User: The target is a transcriptional regulator from Methylobacterium, possibly one domain of it.
Target sequence: MEKELIRAGRALLGWSQEDLAQHSGVSRQIIARFENGSRQPHSANLQQLVSALRAAGVTEVRRKDGSAGVIASAEALQAARNAGGGSA
Starting binder: SRRLVKAKLNVQIEGEPEQEQELELTEITYSDGGKVYIVEVNGYHFALVKNKKGKFPDLRVKALQ

Co-folded model of the target and the binder:
């Protein structure tokens, strides 16, 4: 479940694996292994990934039937986009 | 890869009864075959993952002003 939610979160934000690495401090290679094949990252890495998504305004939705997702307001997505784009 | 799909989801707007709605979602398929579905409802954006029975989560959002 966690790998699907991390990937869903960065998809929602329009982030690459490299973008998530920069925001979380977790290496891109660790993120790729987590999303594509490794079943369980170290708990510290998972917490860093979740914290980066939450700081960008992304929160988890989980249901008892195992369906899940992430949610962000349009305002949060716009803010996350603007924070990445400032040069001044 | 990305494509548009339609699906029926249960949507509950705060203060209103839950209603089934047909929504248009962006389906993203990854190289491992995993899928994520993007949809917007009432100014909230969701990225959804189906359960093992192929069901989406119910969507809960605040009312528009």
């Amino acid at each position: 479940m966690e790998k699907e939610l991390i990937r869903a979160g960065r998809a929602l934000l329009g982030w690459s694996q490299e973008d998530l690495a920069q925001h979380s401090g977790v290496s891109r290679q660790i993120i790729a292994r987590f999303e594509n094949g490794s079943r369980q990252p170290h708990s510290a890495n998972l917490q860093q990934l979740v914290s980066a998504l939450r700081a960008a305004g992304v929160t988890e939705v989980r249901r008892k039937d195992g369906s899940a997702g992430v949610i962000a307001s349009a305002e949060a997505l716009q803010a996350a986009r603007n924070a990445g784009g400032g040069s001044a | 890869s990305r494509r548009l799909v339609k699906a029926k989801l249960n949507v509950q707007i705060e203060g209103e009864p839950e209603q089934e709605q047909e929504l248009e979602l962006t389906e993203i398929t990854y190289s491992d075959g995993g899928k994520v579905y993007i949809v917007e409802v009432n100014g909230y954006h969701f990225a959804l993952v189906k359960n093992k029975k192929g069901k989406f989560p119910d969507l809960r959002v605040k009312a528009l002003q």
Both the structures and the binding effects we discuss are computed predictions, not measurements. Step 1 puts H45M, F46W and V49Y together, all on the binder's strand 4. Might this variant be expected to bind the target more poorly?

Reply: Yes, poorer binding is predicted, so the start remains the best design so far. H45 packs on the target's A74 and L77; M45 keeps L77 and swaps A74 for L12. F46 rests on I71, and W46 adds V61. V49 packs on E4, and Y49 adds A8 and A68. The backbone hydrogen bonds from 45 to A72 and from 49 to A68 persist. The contacts grow, if anything, so they don't explain the loss.

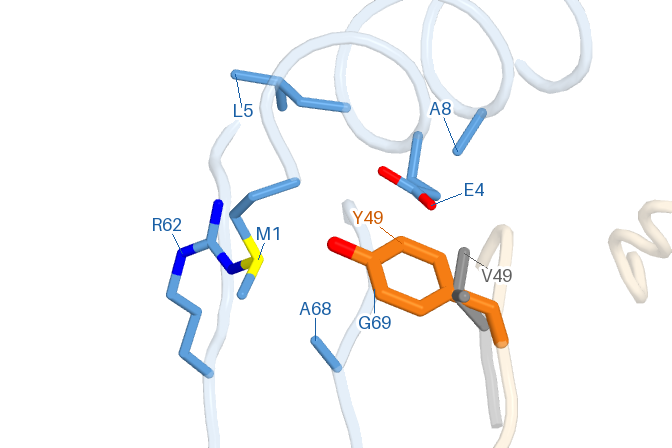
Close-up of V49Y, with the old side chain in gray, the new one in orange and target residues including E4, A8 and A68 in blue. Only one of the repeated predictions is pictured each time, with dashes for its possible hydrogen bonds; the discussion ignores those that don't recur across predictions.

User: Step 2 tries G43Q and P57E in loops, with H45S on strand 4. True or false: relative to the best design so far, these mutations would favor binding?

Reply: False; they are predicted to disfavor it, and by a large margin. None is kept. Q43 still makes G43's backbone hydrogen bond to the target's A74. S45 keeps the backbone bond to A72 but loses H45's packing on A74 and L77. P57 packs on R63, S67 and A68, whereas E57 sits by R63 and D65. A likely reason is that serine is too small to cover A74 and L77, while E57 brings a negative charge close to D65's.

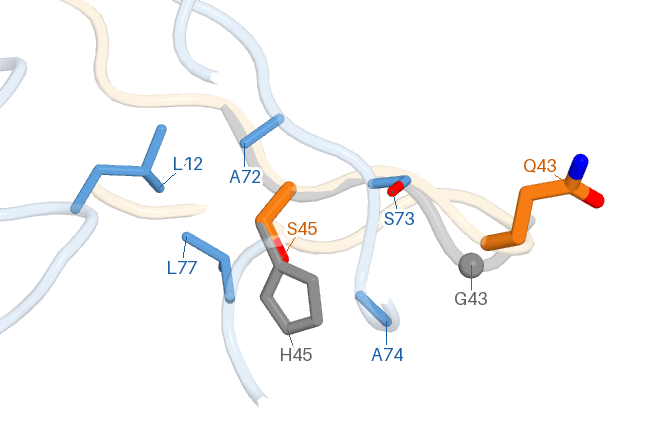
Close-up of H45S and G43Q, with the target's L12, A72, A74 and L77.

User: Step 3 combines Y30K on strand 2, L48F on strand 4 and D58N in a loop. Has binding improved over the best design so far?

Reply: No, it declines sharply in the prediction, and the start stays in place. Y30 packs on the target's R7, L48 grazes A68 and G69, and D58 makes a hydrogen bond to R63 through its own backbone. In the variant, none of the three new residues can be placed with confidence, so there are no new contacts to interpret. One plausible factor is that K30 would put a positive charge where R7 already has one.

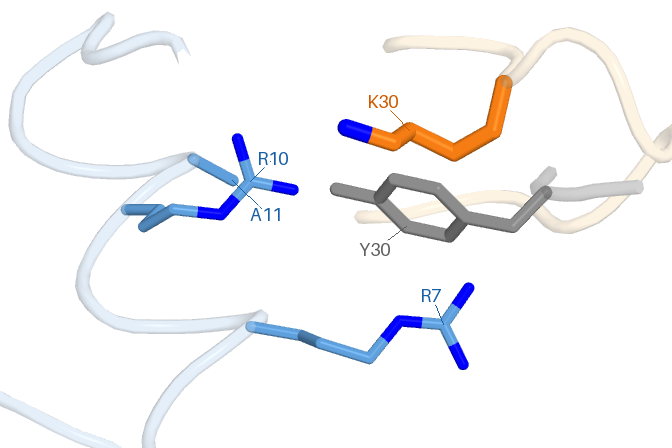
Close-up of Y30K, with the target's R7, R10 and A11.

User: Step 4 is L48A on strand 4, with N51D and F56Y in the loop that follows. What's the likely effect?

Reply: Likely a large loss in binding, so these go no further. N51 hydrogen-bonds to the target's D65, both side chain and backbone, and packs on D65, G66 and S67. D51 holds none of that. L48 and F56 are only marginal contacts; A48 stays marginal, and Y56 loses its light touch on S67. The backbone bond between V49 and A68 also disappears. Aspartate probably suits this spot badly because it faces another acid, D65, though three mutations share the result.

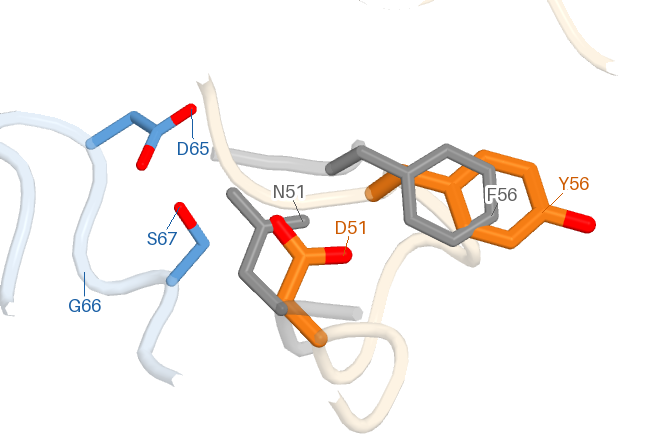
Close-up of N51D and F56Y, with the target's D65, G66 and S67.

User: Step 5 brings V36T on strand 3, H45W on strand 4 and F56L in a loop. Should I prioritize this variant when choosing which binders to make?

Reply: Yes, prioritize it; predicted binding rises, and all three mutations are carried forward in a new best design so far. T36 still packs on the target's A8, as V36 does. W45 keeps H45's packing on A74 and L77 and its backbone bond to A72. L56 touches S67 as lightly as F56 does. The contacts are nearly unchanged, so the gain isn't spelled out there. Tryptophan's larger nonpolar surface against A74 and L77 may help, but the step doesn't isolate it.

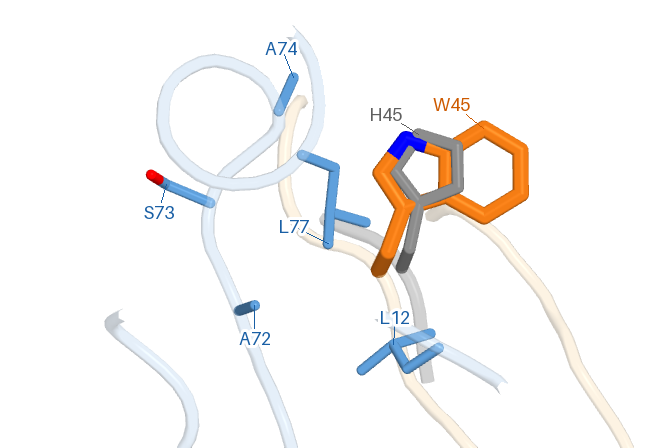
Close-up of H45W, with the target's L12, A72, A74 and L77.

User: Building on that, step 6 makes Y30F on strand 2 and N51D and D58V in loops. For binding, is it an upgrade or a downgrade?

Reply: A downgrade, by prediction, so the step 5 design stands. F30 packs on the target's R7 just as Y30 does. D51 again loses every steady contact that N51 has with D65, G66 and S67, and V58 loses the backbone hydrogen bond that D58 makes to R63. The likeliest reason is the loss of these polar contacts at the loop end of the interface, although the two loop changes can't be separated.

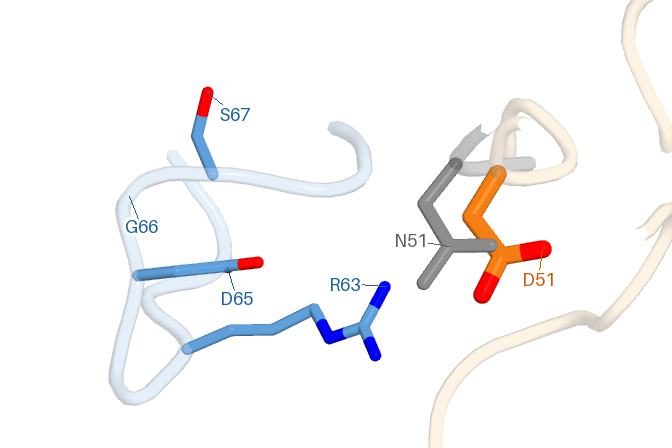
Close-up of N51D, with the target's R63, D65, G66 and S67.

User: Step 7 tests Y44K and F46L on strand 4 with R60Y on strand 5. Might this variant be expected to bind more poorly?

Reply: Yes, much poorer binding is expected, and nothing is kept. Yet the contacts survive: K44 packs on the target's I71 and S73 as Y44 does, L46 stays on I71 like F46, and Y60 still packs on R63 while removing R60's like charge. So the contact list alone doesn't account for the drop. A charged lysine in place of an aromatic ring against nonpolar I71 is one plausible cause.

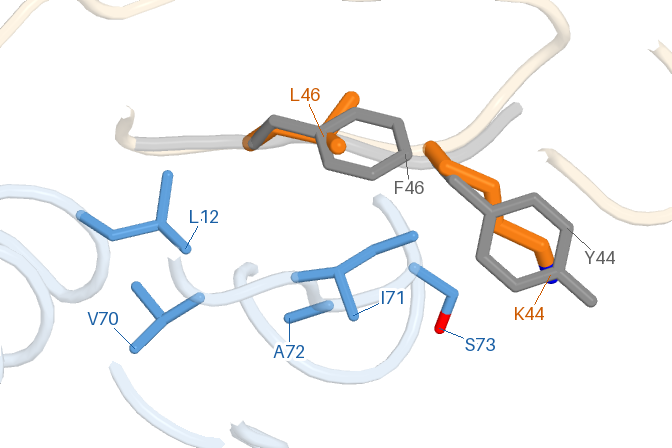
Close-up of Y44K and F46L, with the target's V70, I71 and S73.

User: Step 8 pairs Y30F on strand 2 with F46Y on strand 4 and K55A in a loop. True or false: this would favor binding?

Reply: False; predicted binding is about the same, and the best design so far doesn't change. F30 keeps the target's R7, and Y46 keeps I71. K55 forms a salt bridge with D65, which A55 replaces with a light touch on D65 and S67. T36 also loses its packing on A8. Since binding holds, that salt bridge seems to contribute little, perhaps because it lies at an exposed edge.

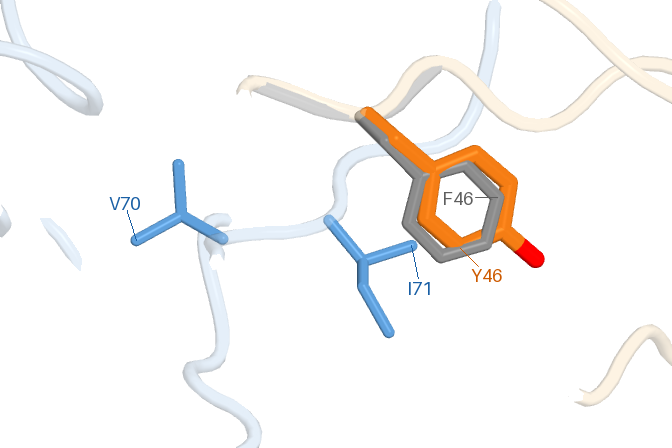
Close-up of F46Y, with the target's V70 and I71.

User: Step 9 is Y30F again, now with G34S on strand 3. Is binding predicted to improve on the best design so far?

Reply: No, it is on a par, so neither mutation is adopted. F30 packs on the target's R7 as Y30 does, which suggests that the tyrosine's hydroxyl matters little. G34 only brushes R7, while S34 forms a hydrogen bond to it. That extra bond brings no predicted gain, possibly because R7 already has partners in residue 30 and D32.

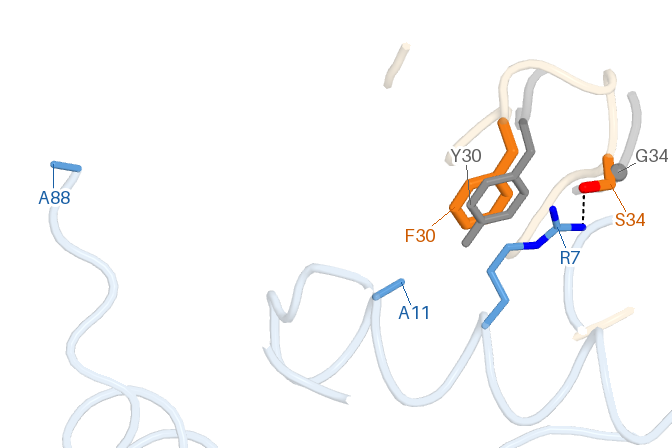
Close-up of Y30F and G34S, with the target's R7 and A11.

User: Step 10 changes A47V on strand 4 and K50H in the loop after it. What's the likely effect?

Reply: Likely a large loss in binding, and both are dropped. A47 packs on the target's A8 and L12 and shares a backbone hydrogen bond with V70. V47 keeps all of this and adds packing on V70. H50 loses K50's faint touch on M1, and T36 comes away from A8. Valine's extra bulk may crowd a spot that alanine fits, but the contacts don't show this directly.

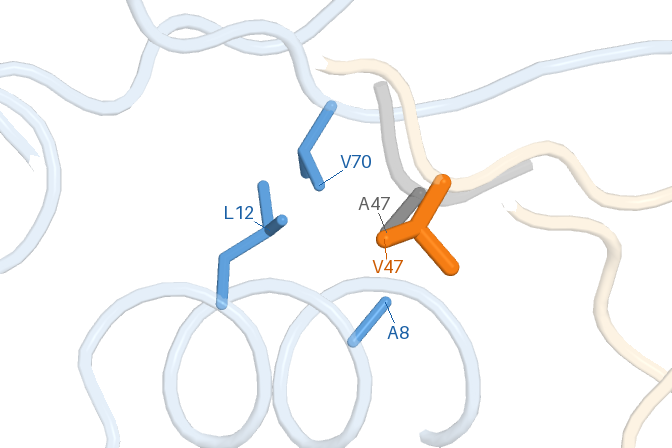
Close-up of A47V, with the target's A8, L12 and V70.

User: Step 11 is Y30F with V49A on strand 4. Should I prioritize it?

Reply: No, deprioritize it; predicted binding falls, and the step 5 design remains the reference. F30 again keeps the target's R7. V49 packs on M1 and E4, and A49 loses both, keeping only the backbone bond to A68. Because Y30F appears in two steps with no real change, V49A is the likelier cause: alanine is probably too small to fill this position.

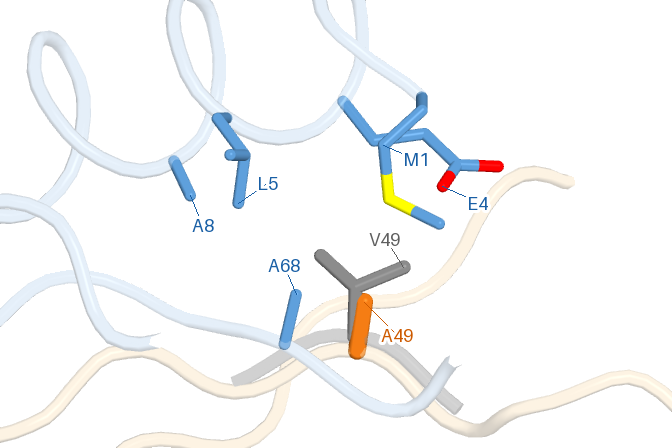
Close-up of V49A, with the target's M1, E4 and A68.

User: Step 12 makes two loop mutations, K55E and L56F. Upgrade or downgrade?

Reply: A downgrade, by prediction, so K55 and L56 both stay. K55's salt bridge with the target's D65 becomes a meeting of two negative charges with E55. F56, the starting residue, touches S67 as lightly as L56 does. Repulsion between E55 and D65 is the natural suspect, all the more since K55A sits in a variant that holds its binding.

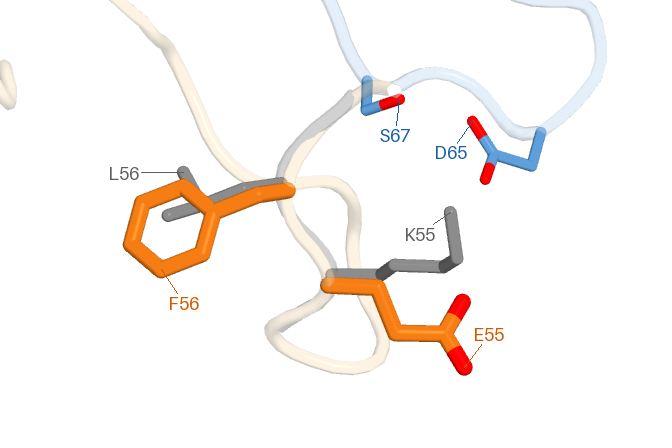
Close-up of K55E and L56F, with the target's D65 and S67.

User: Step 13 makes Y30W on strand 2 and V49L on strand 4. Might this variant be expected to bind more poorly?

Reply: No; it is predicted to bind better, and both mutations join the best design so far. Y30 packs on the target's R7, and W30 reaches A11 as well. V49 packs on M1 and E4; L49 gives up M1, keeps E4 and gains L5 and A68, with the backbone bond to A68 intact. The likely reason is broader nonpolar cover at both places, though the step doesn't show how much each contributes.

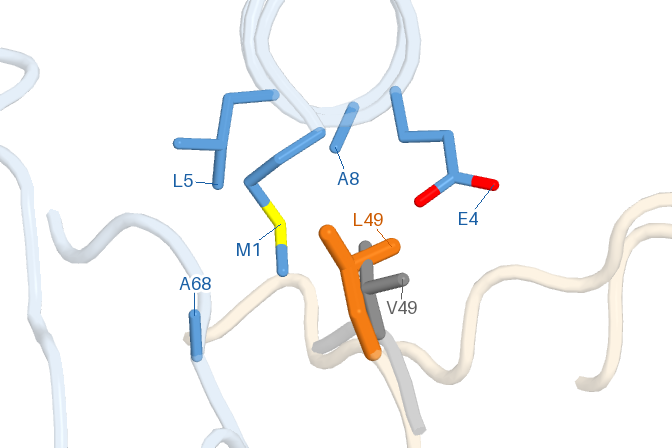
Close-up of V49L, with the target's M1, E4, L5 and A68.

User: From that design, step 14 takes T36I and I38N on strand 3 and K55E in the loop. True or false: this would favor binding?

Reply: False; it is predicted to disfavor binding strongly, so none is kept. I36 packs on the target's A8 as T36 does. I38 lightly touches L12, and N38 loses even that. E55 again trades the salt bridge with D65 for like charges, and N51 loses its hydrogen bond to D65's side chain. The charge clash probably contributes, but three mutations share the loss.

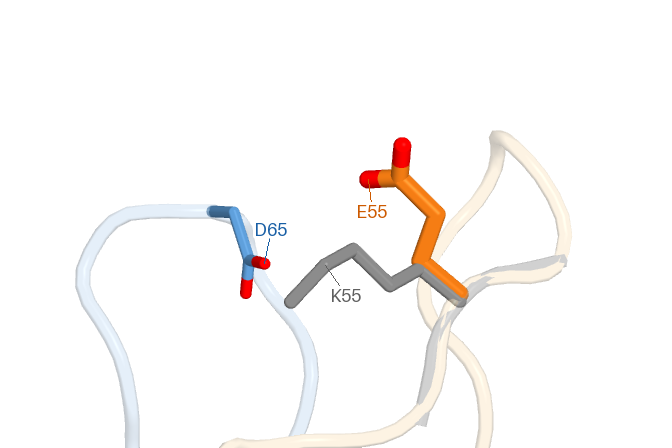
Close-up of K55E, with the target's D65.

User: Step 15 has F46I and L49E on strand 4, plus N51T in the loop. Is binding improved?

Reply: No, the prediction is a large decline, and the step 13 design stands. I46 stays on the target's I71. L49 packs on E4, L5 and A68, but E49 keeps only E4, an acid like itself, and loses the backbone bond to A68. T51 keeps just a light touch on D65 and S67 where N51 has hydrogen bonds. A negative charge beside E4 is a likely part of the problem.

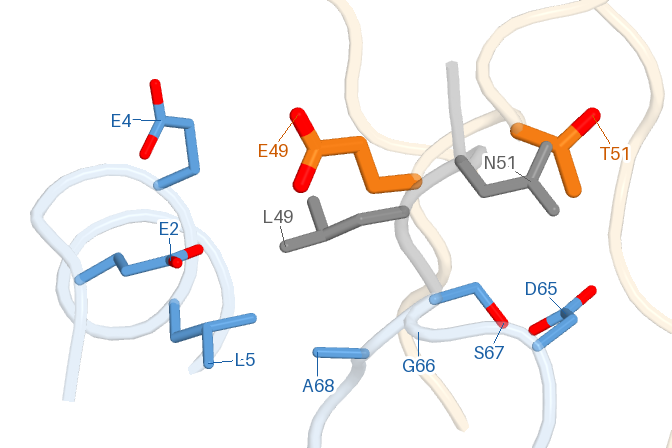
Close-up of L49E and N51T, with the target's E4, L5, D65 and S67.

User: Step 16 changes L48K on strand 4, D58Y in a loop and R60Q on strand 5. What's the likely effect?

Reply: Likely a large loss in binding, so all three are set aside. K48 stays a marginal contact. Y58 packs on the target's R63 in place of D58's backbone hydrogen bond, and Q60 hydrogen-bonds to R63, where R60 packs on it despite the like charge. Meanwhile N51 loses its hydrogen bonds to D65. The new contacts with R63 apparently don't make up for those losses.

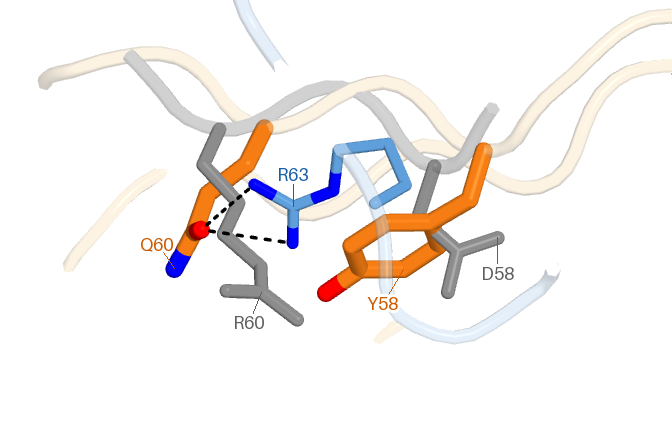
Close-up of R60Q and D58Y, with the target's R63.

User: Step 17 puts W45Y, L48F and L49Y side by side on strand 4. Should I prioritize it?

Reply: No, deprioritize it; predicted binding falls a long way, and W45, L48 and L49 remain. Y45 keeps W45's packing on the target's L12, A74 and L77, and Y49 keeps L49's contacts and adds G69. F48 is as marginal as L48. Away from the mutations, N51 loses its bond to D65's backbone and K55 its salt bridge with D65. The direct contacts don't explain the drop; the disturbed loop may be part of it.

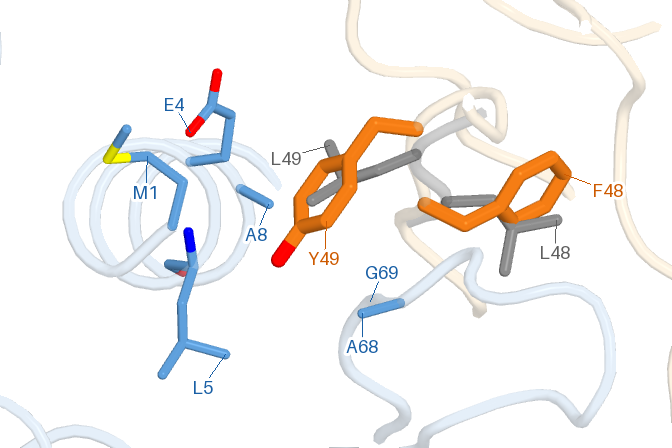
Close-up of L49Y and L48F, with the target's E4, L5, A68 and G69.

User: Step 18 tries S31N and K55Y, both in loops. Upgrade or downgrade?

Reply: Neither; a sideways move in the predictions, so the best design so far is unchanged. S31 barely reaches the target's N36, and N31 doesn't hold it. Y55 swaps K55's salt bridge for a light touch on D65 and S67, and L49 loses its packing on A68. As with K55A, a neutral residue at 55 seems tolerable, perhaps because it avoids a clash with D65.

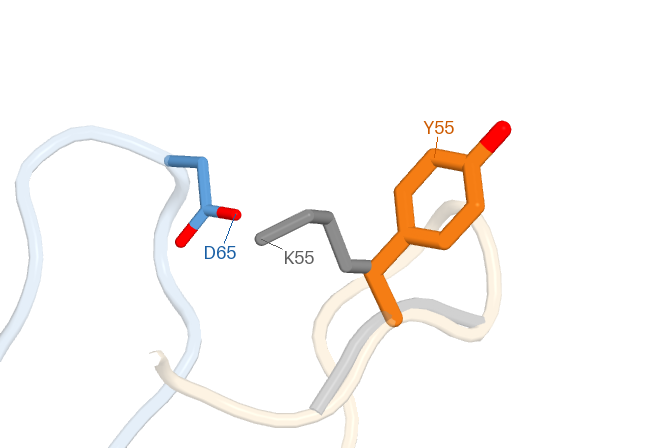
Close-up of K55Y, with the target's D65.

User: Which design finishes as the best, and what does this target want from a binder?

Reply: The step 13 design does, carrying Y30W, V36T, H45W, V49L and F56L, and it is predicted to bind better than the start.
Final design: SRRLVKAKLNVQIEGEPEQEQELELTEITWSDGGKTYIVEVNGYWFALLKNKKGKLPDLRVKALQ

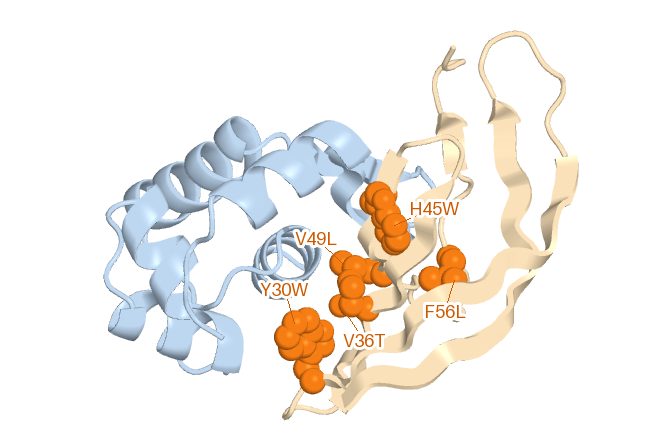
The whole final complex, with the target in pale blue, the binder in pale orange and the side chains that differ from the start as orange spheres.

Reply: The predictions favor a strand 4 that pairs its backbone with the target's A68, V70 and A72 and sets nonpolar side chains against its helices and strand. Position 49 seems to want a mid-sized nonpolar residue: leucine is in the best design, while alanine, glutamate and tyrosine all appear in weaker variants. At 45, tryptophan looks best, over L12, A74 and L77. Small alanine suits 47, and an aromatic suits 46, where phenylalanine and tyrosine look equivalent, though tryptophan appears in a losing trio. On strand 2, position 30 favors an aromatic against R7, with tryptophan also reaching A11; lysine there accompanies a large loss.

In the loops, keep N51 for its hydrogen bonds to D65, and D58, whose replacements all come in losing combinations. Position 55 tolerates neutral residues, but avoid an acid there, or at 49 and 51, since D65 and E4 are already negative. Most steps mix several mutations, so these remain leanings, and added contacts alone are no promise of better predicted binding.